The binder covered a stretch of helices, strands and loops on an N-acetyltransferase domain-containing protein from Kribbella, a surface that mixed hydrophobic side chains with charged ones and exposed backbone.

Target sequence: MDVEVLTEDDWKLLQDLRLRALEESPDAFLSKADTGRAGDEAHWRGRCTRDVWVVARTGRQVIGIACSNQDSEQPPYSRHIESVWVDPEHREKGVLRAMLAYLVELEPDVRDWFVWVLDGNELAREVYEHLGFETTGERQTPAGAFGRSEERLKLAEEGIPDPADRGLLP

Starting binder, a nanobody: QVQLVESGGGLVQAGGSLRLSCVVSGSISNTLSSGWYRQAPGKQRELVAAINFNGGIYYVDSVKGRFTISKDNAKKTVYLQMNSLKPEDTADYFCNLILRTRHGARVWGQGTQVTVSS

Modelled complex:
Amino acid sequence: MDVEVLTEDDWKLLQDLRLRALEESPDAFLSKADTGRAGDEAHWRGRCTRDVWVVARTGRQVIGIACSNQDSEQPPYSRHIESVWVDPEHREKGVLRAMLAYLVELEPDVRDWFVWVLDGNELAREVYEHLGFETTGERQTPAGAFGRSEERLKLAEEGIPDPADRGLLP
Amino acid sequence: QVQLVESGGGLVQAGGSLRLSCVVSGSISNTLSSGWYRQAPGKQRELVAAINFNGGIYYVDSVKGRFTISKDNAKKTVYLQMNSLKPEDTADYFCNLILRTRHGARVWGQGTQVTVSS
């Protein structure tokens, strides 16, 4: 299994993966911008450069995607993990751990890693808690979620292993 | 292919200053992270300072207030200004870039030695 970072030229791949992920994992909450601009090339190119996207592969098959997003209303050293999808046939096989570890390696200046977990999505919550995320007590209700709320979790200092320490030397 | 060349290391008395430079044979405006690492003998390499693509800056606690990282895109250079140097800062200093490429390349320089005498 290999993890790769997307570039702007990967915008079509990102578009296809995001649309597939929403179709196959409908428990994901609505993305405000992606829903309204799903066919817009400039939108997806902007997402590729404004955020840090990683994909996991086995051979040529993409089996996972995740995003590191900086919220402009948050401190510049914080990120949210967003748009997580793992191929159902590859779940519980370390795919998400590998993608998140790579995102942490790619952004060494980030001090605080967050994720929002929708109420009732106990499977996702258990997965993030296993990876070392802990509740912050912060909550929000995303627009278009039919009144459902979500809770913010924060990566504990001892969460997700740092593979950068093992492969940094030339 | 991107290459990095560090310079500016040397021997300095405690309390002194040095400015490290890292010249890049490519653009630094599209990197995910530009940083300086150091490695003392017998120790693991540690991140000292970094600038991310959104302008965020990191310093390890032991250098906060003494070291300043900056970059100059026109000169393709990443700097580390080191003030109030201590013997504990003695190490090989390595420039590092993390590139936004399909394979997520880390690029290292060969390092520059900093020795701080008491």

Residues are numbered sequentially along each chain, not by an antibody scheme. All structures and binding effects here were predicted by computer, and none was measured. Each candidate carried mutations in the binder and was compared with its parent, the best design up to that point.

## Candidate 1: Ser33Thr and Tyr58Asn

Ser33 in CDR1 rested against target Pro108, and Tyr58 in CDR2 against target Asp109. The Ser33Thr/Tyr58Asn mutant was predicted to bind more avidly than the starting design and became the parent.

Thr33 added a hydrogen bond to the backbone of target Leu106. Asn58 stayed against Asp109 and hydrogen-bonded to target Arg111 and the Pro108 backbone. A compact amide probably suited this polar loop, although neither mutation was tried alone.

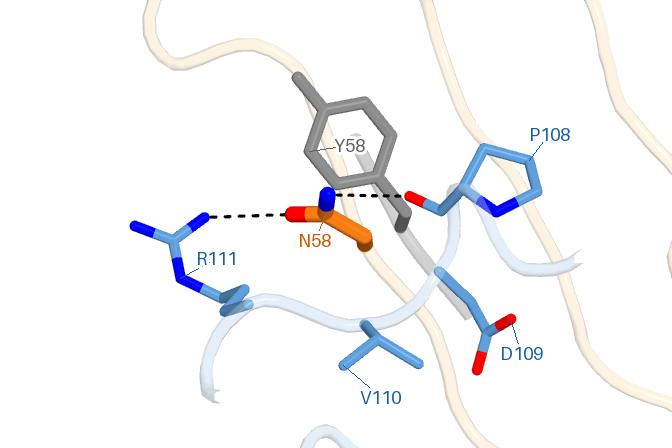
Tyr58Asn is shown near target Pro108, Asp109 and Arg111, with the old side chain gray, the new one orange and the target's residues blue. Throughout, dashed lines are the polar contacts of just the one model drawn; the text follows the consensus of the predictions, so the two can differ.

## Candidate 2: Ile57His and Ile98Leu

Ile57 in CDR2 only grazed target Tyr77 and Asp109, whereas Ile98 in CDR3 sat on target Leu106 and Pro108. Together, Ile57His and Ile98Leu sharply reduced predicted affinity, and the parent was kept.

No reliable pose emerged. Leucine branches differently from isoleucine and may have fitted this hydrophobic patch poorly, but the histidine could also have been responsible.

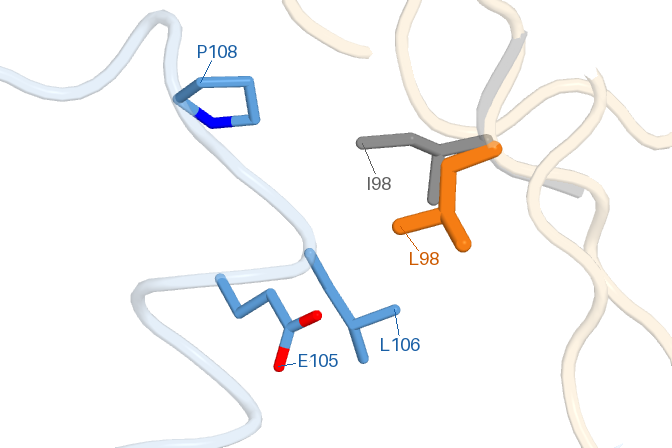
Ile98Leu, laid onto the parent's pose, is shown near target Glu105, Leu106 and Pro108.

## Candidate 3: Thr33Ser and Asn54Arg

Thr33 touched target Pro108 and the Leu106 backbone, while Asn54 in CDR2 hydrogen-bonded to target Gln70. Thr33Ser with Asn54Arg had a roughly neutral influence on predicted binding, so the parent stayed.

Ser33 lost the backbone hydrogen bond. Arg54 retained Gln70, bonded to the backbone of target Arg50 and formed a salt bridge with target Asp51, but also approached the like charge of target Arg79. Gains and losses may have cancelled.

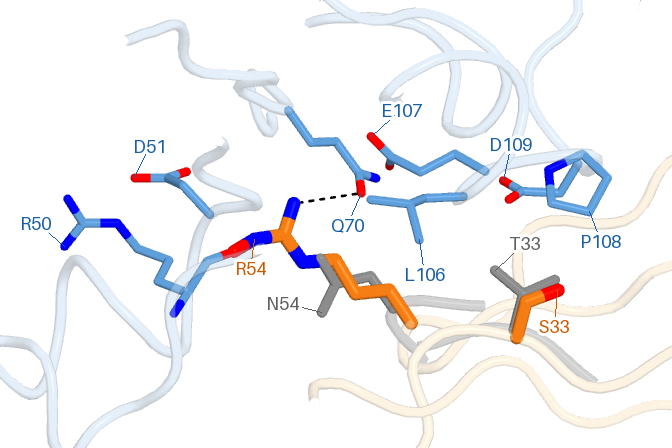
Asn54Arg and Thr33Ser are shown with target Arg50, Asp51, Gln70, Leu106 and Pro108.

## Candidate 4: Gly56Thr and Asn58His

Gly56 in CDR2 lay at the fringe of target Pro76 and Asp109, and Asn58 bonded to target Pro108 and Arg111. Set against the parent, the Gly56Thr/Asn58His variant was a much weaker binder in the prediction and was dropped.

Thr56 hydrogen-bonded to target Gln70, while His58 lay on target Pro76 and Tyr77, giving up the asparagine's hydrogen bonds. The binder had apparently shifted, and its new contacts seemed not to repay those lost.

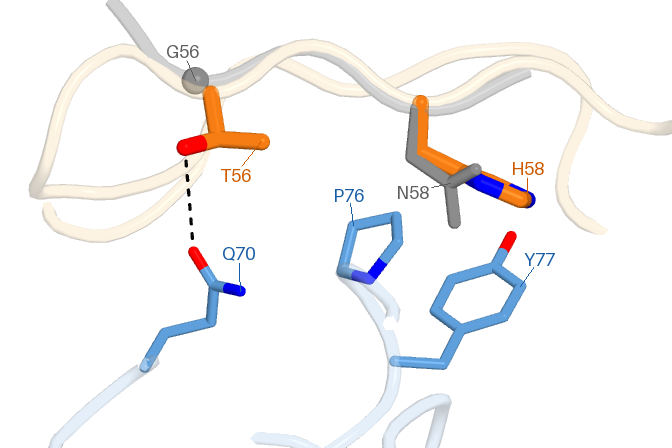
Asn58His and Gly56Thr are shown near target Gln70, Pro76 and Tyr77, with the parent laid onto the new pose.

## Candidate 5: Asn52Lys and Ile98Thr

Asn52 in CDR2 hydrogen-bonded to target Arg79 and touched Asp109, and Ile98 covered target Leu106 and Pro108. In the Asn52Lys/Ile98Thr variant, predicted recognition of the target was far poorer, leaving the parent in place.

The complex could not be modelled with confidence. Lysine may have been too long or repelled by Arg79, and threonine would have offered the hydrophobic patch less nonpolar surface.

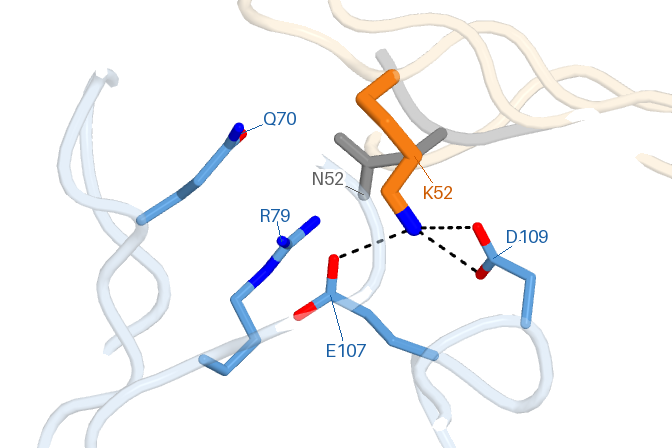
Asn52Lys is shown with target Gln70, Arg79, Glu107 and Asp109.

## Candidate 6: Phe53Tyr and Asn54Leu

Phe53 in CDR2 leaned on target Val52, and Asn54 bonded to target Gln70. The Phe53Tyr/Asn54Leu mutant was expected to bind more avidly than the parent and replaced it.

Tyr53 kept Val52, lay against target Arg50 and hydrogen-bonded to its backbone, plausibly through the added hydroxyl. Leu54 touched Gln70 without a hydrogen bond, suggesting that this bond was dispensable. In CDR3, Arg102 and His103 gained backbone hydrogen bonds to target Val5 and Tyr102, respectively.

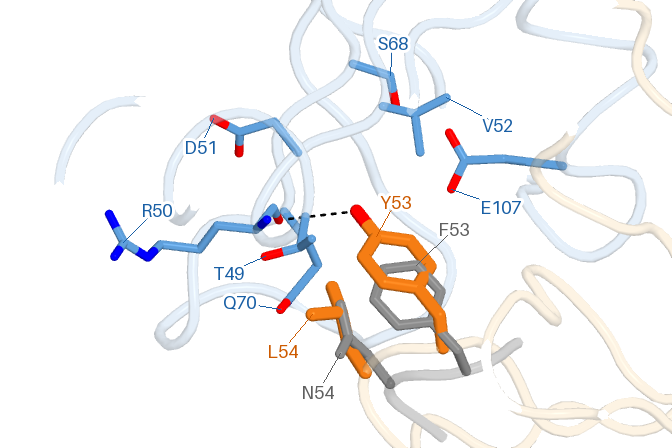
Phe53Tyr and Asn54Leu are shown with target Arg50, Val52 and Gln70.

## Candidate 7: Tyr59Phe and Ile98Phe

The backbone of Tyr59 in CDR2 hydrogen-bonded to target Arg111, and Ile98 still lay on target Leu106 and Pro108. Tyr59Phe with Ile98Phe greatly lowered computed affinity, and neither was retained.

There was no trustworthy pose to inspect. An aromatic ring may have overfilled the space at position 98, though the missing hydroxyl at 59 could also have mattered.

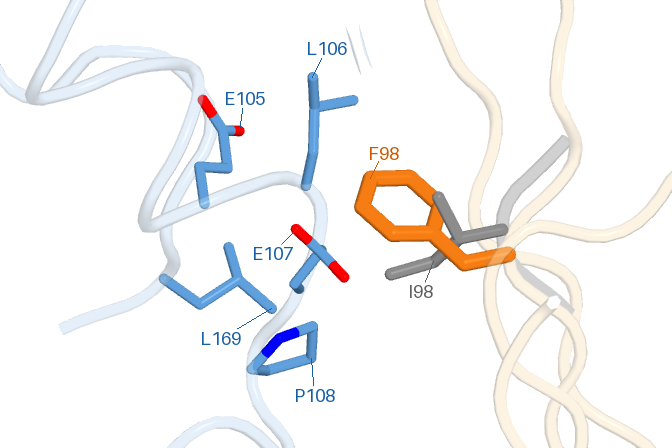
Ile98Phe is shown near target Glu105, Leu106, Pro108 and Leu169.

## Candidate 8: Asn52Gln and Ile98Val

In this parent, Asn52 hydrogen-bonded to target Asp109, while Ile98 spanned target Leu106 and Pro108. Asn52Gln with Ile98Val disfavored binding in the prediction, so the parent stood.

The longer Gln52 kept Asp109 and also bonded to target Gln70 and the Pro76 backbone. The shorter Val98 held Leu106 but lost Pro108. Extra hydrogen bonds perhaps failed to offset thinner hydrophobic packing.

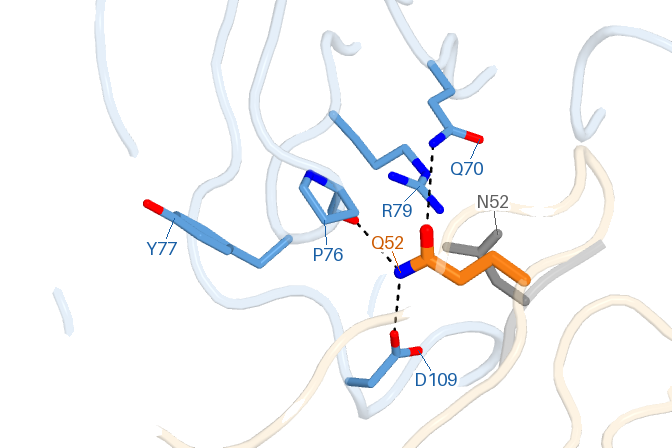
Asn52Gln is shown with target Gln70, Pro76 and Asp109.

## Candidate 9: Asn52Trp and Tyr53Thr

Asn52 bonded to target Asp109, and Tyr53 engaged target Arg50 and Val52. The Asn52Trp/Tyr53Thr variant was modelled as a far weaker binder than the parent and was set aside.

Its placement on the target was uncertain. Tryptophan probably crowded a polar site, while threonine was likely too short to replace the tyrosine ring.

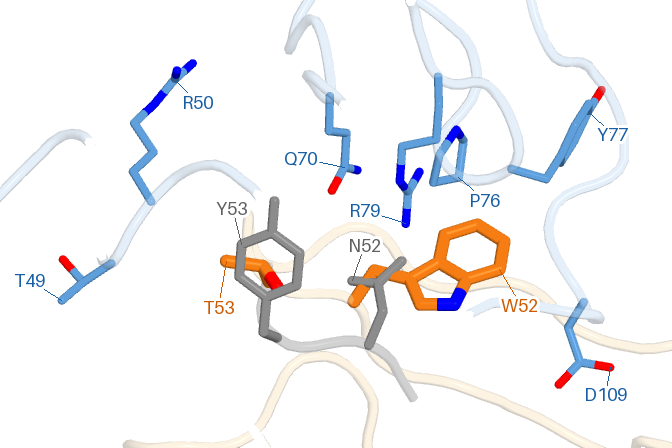
Asn52Trp and Tyr53Thr are shown near target Arg50, Gln70, Arg79 and Asp109.

## Candidate 10: Leu32Tyr and Tyr59Phe

Leu32 in CDR1 nestled against target Val52 and Leu106, and the Tyr59 backbone bonded to target Arg111. With Leu32Tyr and Tyr59Phe, computed recognition was much poorer than in the parent, which remained.

Tyr32 kept both neighbors and reached target Val5, but Phe59 scarcely met Arg111. Binder Arg100 also lost its hydrogen bonds to the backbone of target Cys48 and Asp51. The larger ring at 32 may have displaced CDR3.

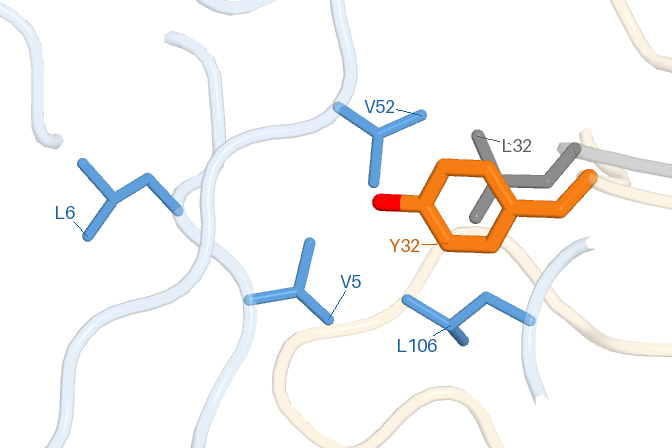
Leu32Tyr is shown with target Val5, Val52 and Leu106.

## Candidate 11: Arg100Ile and Arg102Asn

In CDR3, Arg100 hydrogen-bonded to the backbone of target Cys48, Thr49 and Asp51. Arg102 touched target Glu4, paired with the Val5 backbone and formed a salt bridge with Asp10. The Arg100Ile/Arg102Asn mutant was predicted to bind far less avidly and was discarded.

No dependable pose resulted. Isoleucine's side chain cannot donate hydrogen bonds and asparagine cannot form a salt bridge, so both arginine anchors were probably weakened.

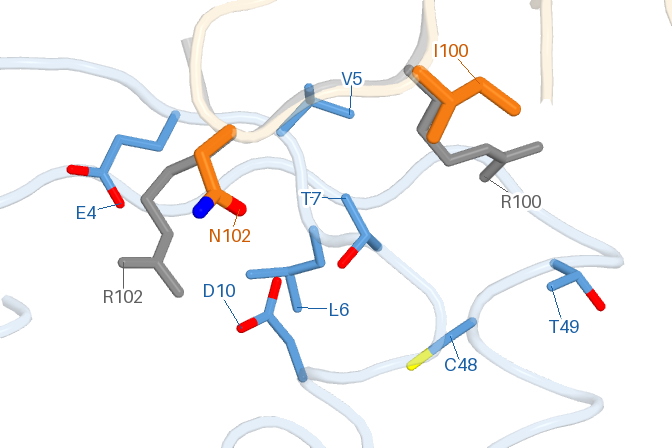
Arg100Ile and Arg102Asn, laid onto the parent's pose, are shown near target Glu4, Asp10, Cys48 and Thr49.

## Candidate 12: Leu32Asp and Arg106Glu

Leu32 contacted target Val52 and Leu106, while Arg106 in CDR3 only brushed target Glu105, Pro108 and Leu169. Leu32Asp with Arg106Glu cut predicted affinity severely, and the parent was unchanged.

The modelling settled on no convincing complex. Aspartate would have put a charge against hydrophobic side chains, and glutamate would have faced the like-charged target Glu105. Either could explain the loss.

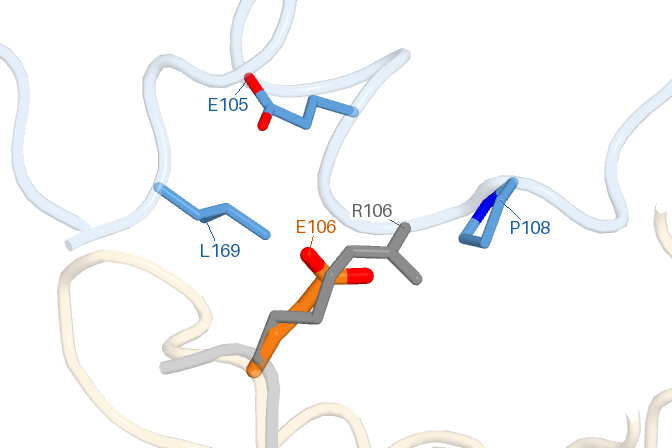
Arg106Glu, laid onto the parent's pose, is shown near target Glu105, Pro108 and Leu169.

## Candidate 13: Leu32Ile and Arg100His

Leu32 lay on target Val52 and Leu106, and Arg100 gripped the backbone of target Cys48, Thr49 and Asp51. Leu32Ile with Arg100His strongly disfavored predicted binding and was not adopted.

Ile32 preserved the leucine's contacts. His100 bonded only to the backbone of target Leu6, and binder Tyr53 lost its hydrogen bond to target Arg50. Histidine's shorter reach seemed the likelier cause.

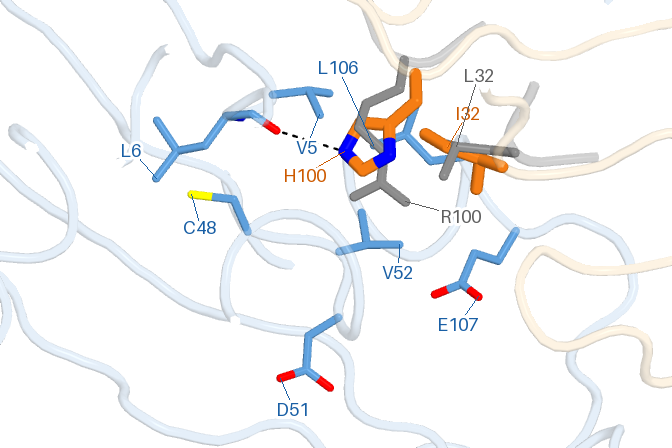
Arg100His and Leu32Ile are shown with target Leu6, Cys48, Asp51, Val52 and Leu106.

## Candidate 14: Ile57Leu and Arg100Ile

Ile57 hardly touched target Pro76, whereas Arg100 lay along target Val5, Thr7 and Thr49 and made its backbone hydrogen bonds. The Ile57Leu/Arg100Ile variant was expected to be a much weaker binder, so the parent continued.

The pose was unresolved. Because the mutation at 57 was conservative and peripheral, suspicion fell mainly on losing the arginine.

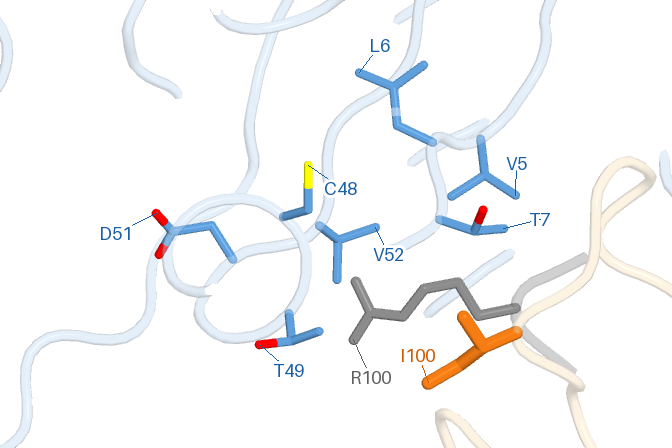
Arg100Ile, laid onto the parent's pose, is shown near target Thr7, Cys48, Thr49 and Asp51.

## Candidate 15: Ala105Glu and Arg106Lys

In CDR3, Ala105 skimmed target Pro170, and Arg106 made only glancing contact with target Glu105, Pro108 and Leu169. In the Ala105Glu/Arg106Lys variant, predicted recognition improved over the parent, and both mutations were kept.

Lys106 settled against target Glu105 and formed a salt bridge, a plausible source of the gain. The binder's new Glu105 had no consistent target contact, so its contribution remained unclear.

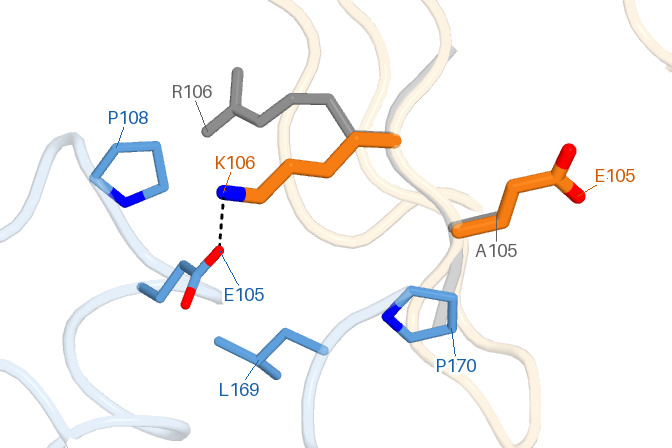
Arg106Lys and Ala105Glu are shown near target Glu105, Pro108, Leu169 and Pro170.

## What the predictions favored

Candidate 15 was the best design overall, carrying Ser33Thr, Phe53Tyr, Asn54Leu, Tyr58Asn, Ala105Glu and Arg106Lys. It was predicted to bind far better than the starting design, with a confidently modelled interface.

Final binder: QVQLVESGGGLVQAGGSLRLSCVVSGSISNTLTSGWYRQAPGKQRELVAAINYLGGINYVDSVKGRFTISKDNAKKTVYLQMNSLKPEDTADYFCNLILRTRHGEKVWGQGTQVTVSS

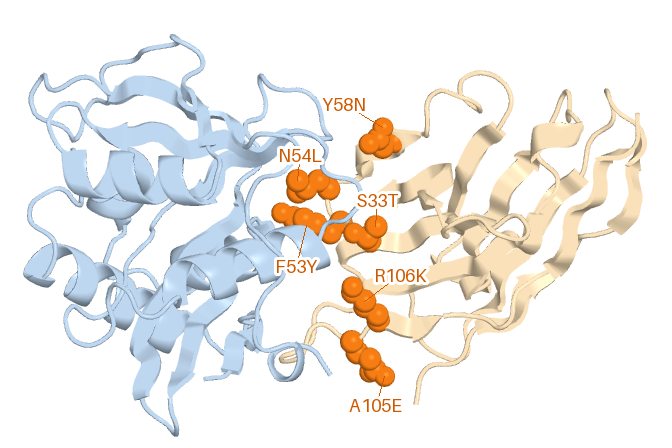
The whole final complex is shown with the target pale blue, the binder pale orange and the side chains that differ from the start as orange spheres.

Because mutations came in pairs, the role of each position remained an inference. The predictions favored medium-sized aliphatic side chains over target Val52, Leu106 and Pro108, supplied by binder Leu32 and Ile98, with Thr33 alongside. They favored binder Arg100 for reaching the backbone of target Cys48, Thr49 and Asp51, and binder Tyr53 for combining packing on Val52 with a hydrogen bond to the Arg50 backbone.

Small amides at binder 52 and 58 suited the loop around target Asp109, although Asn58 ended up bonding to the Asp109 backbone and touching Tyr77. Positive charges at binder 102 and 106 complemented target Glu4 and Glu105, while binder 54 accepted varied chemistry beside target Gln70.

The predictions argued against replacing binder Arg100 or Ile98, enlarging binder 52 or 58, putting a ring or charge at binder 32, and setting an acidic side chain opposite target Glu105.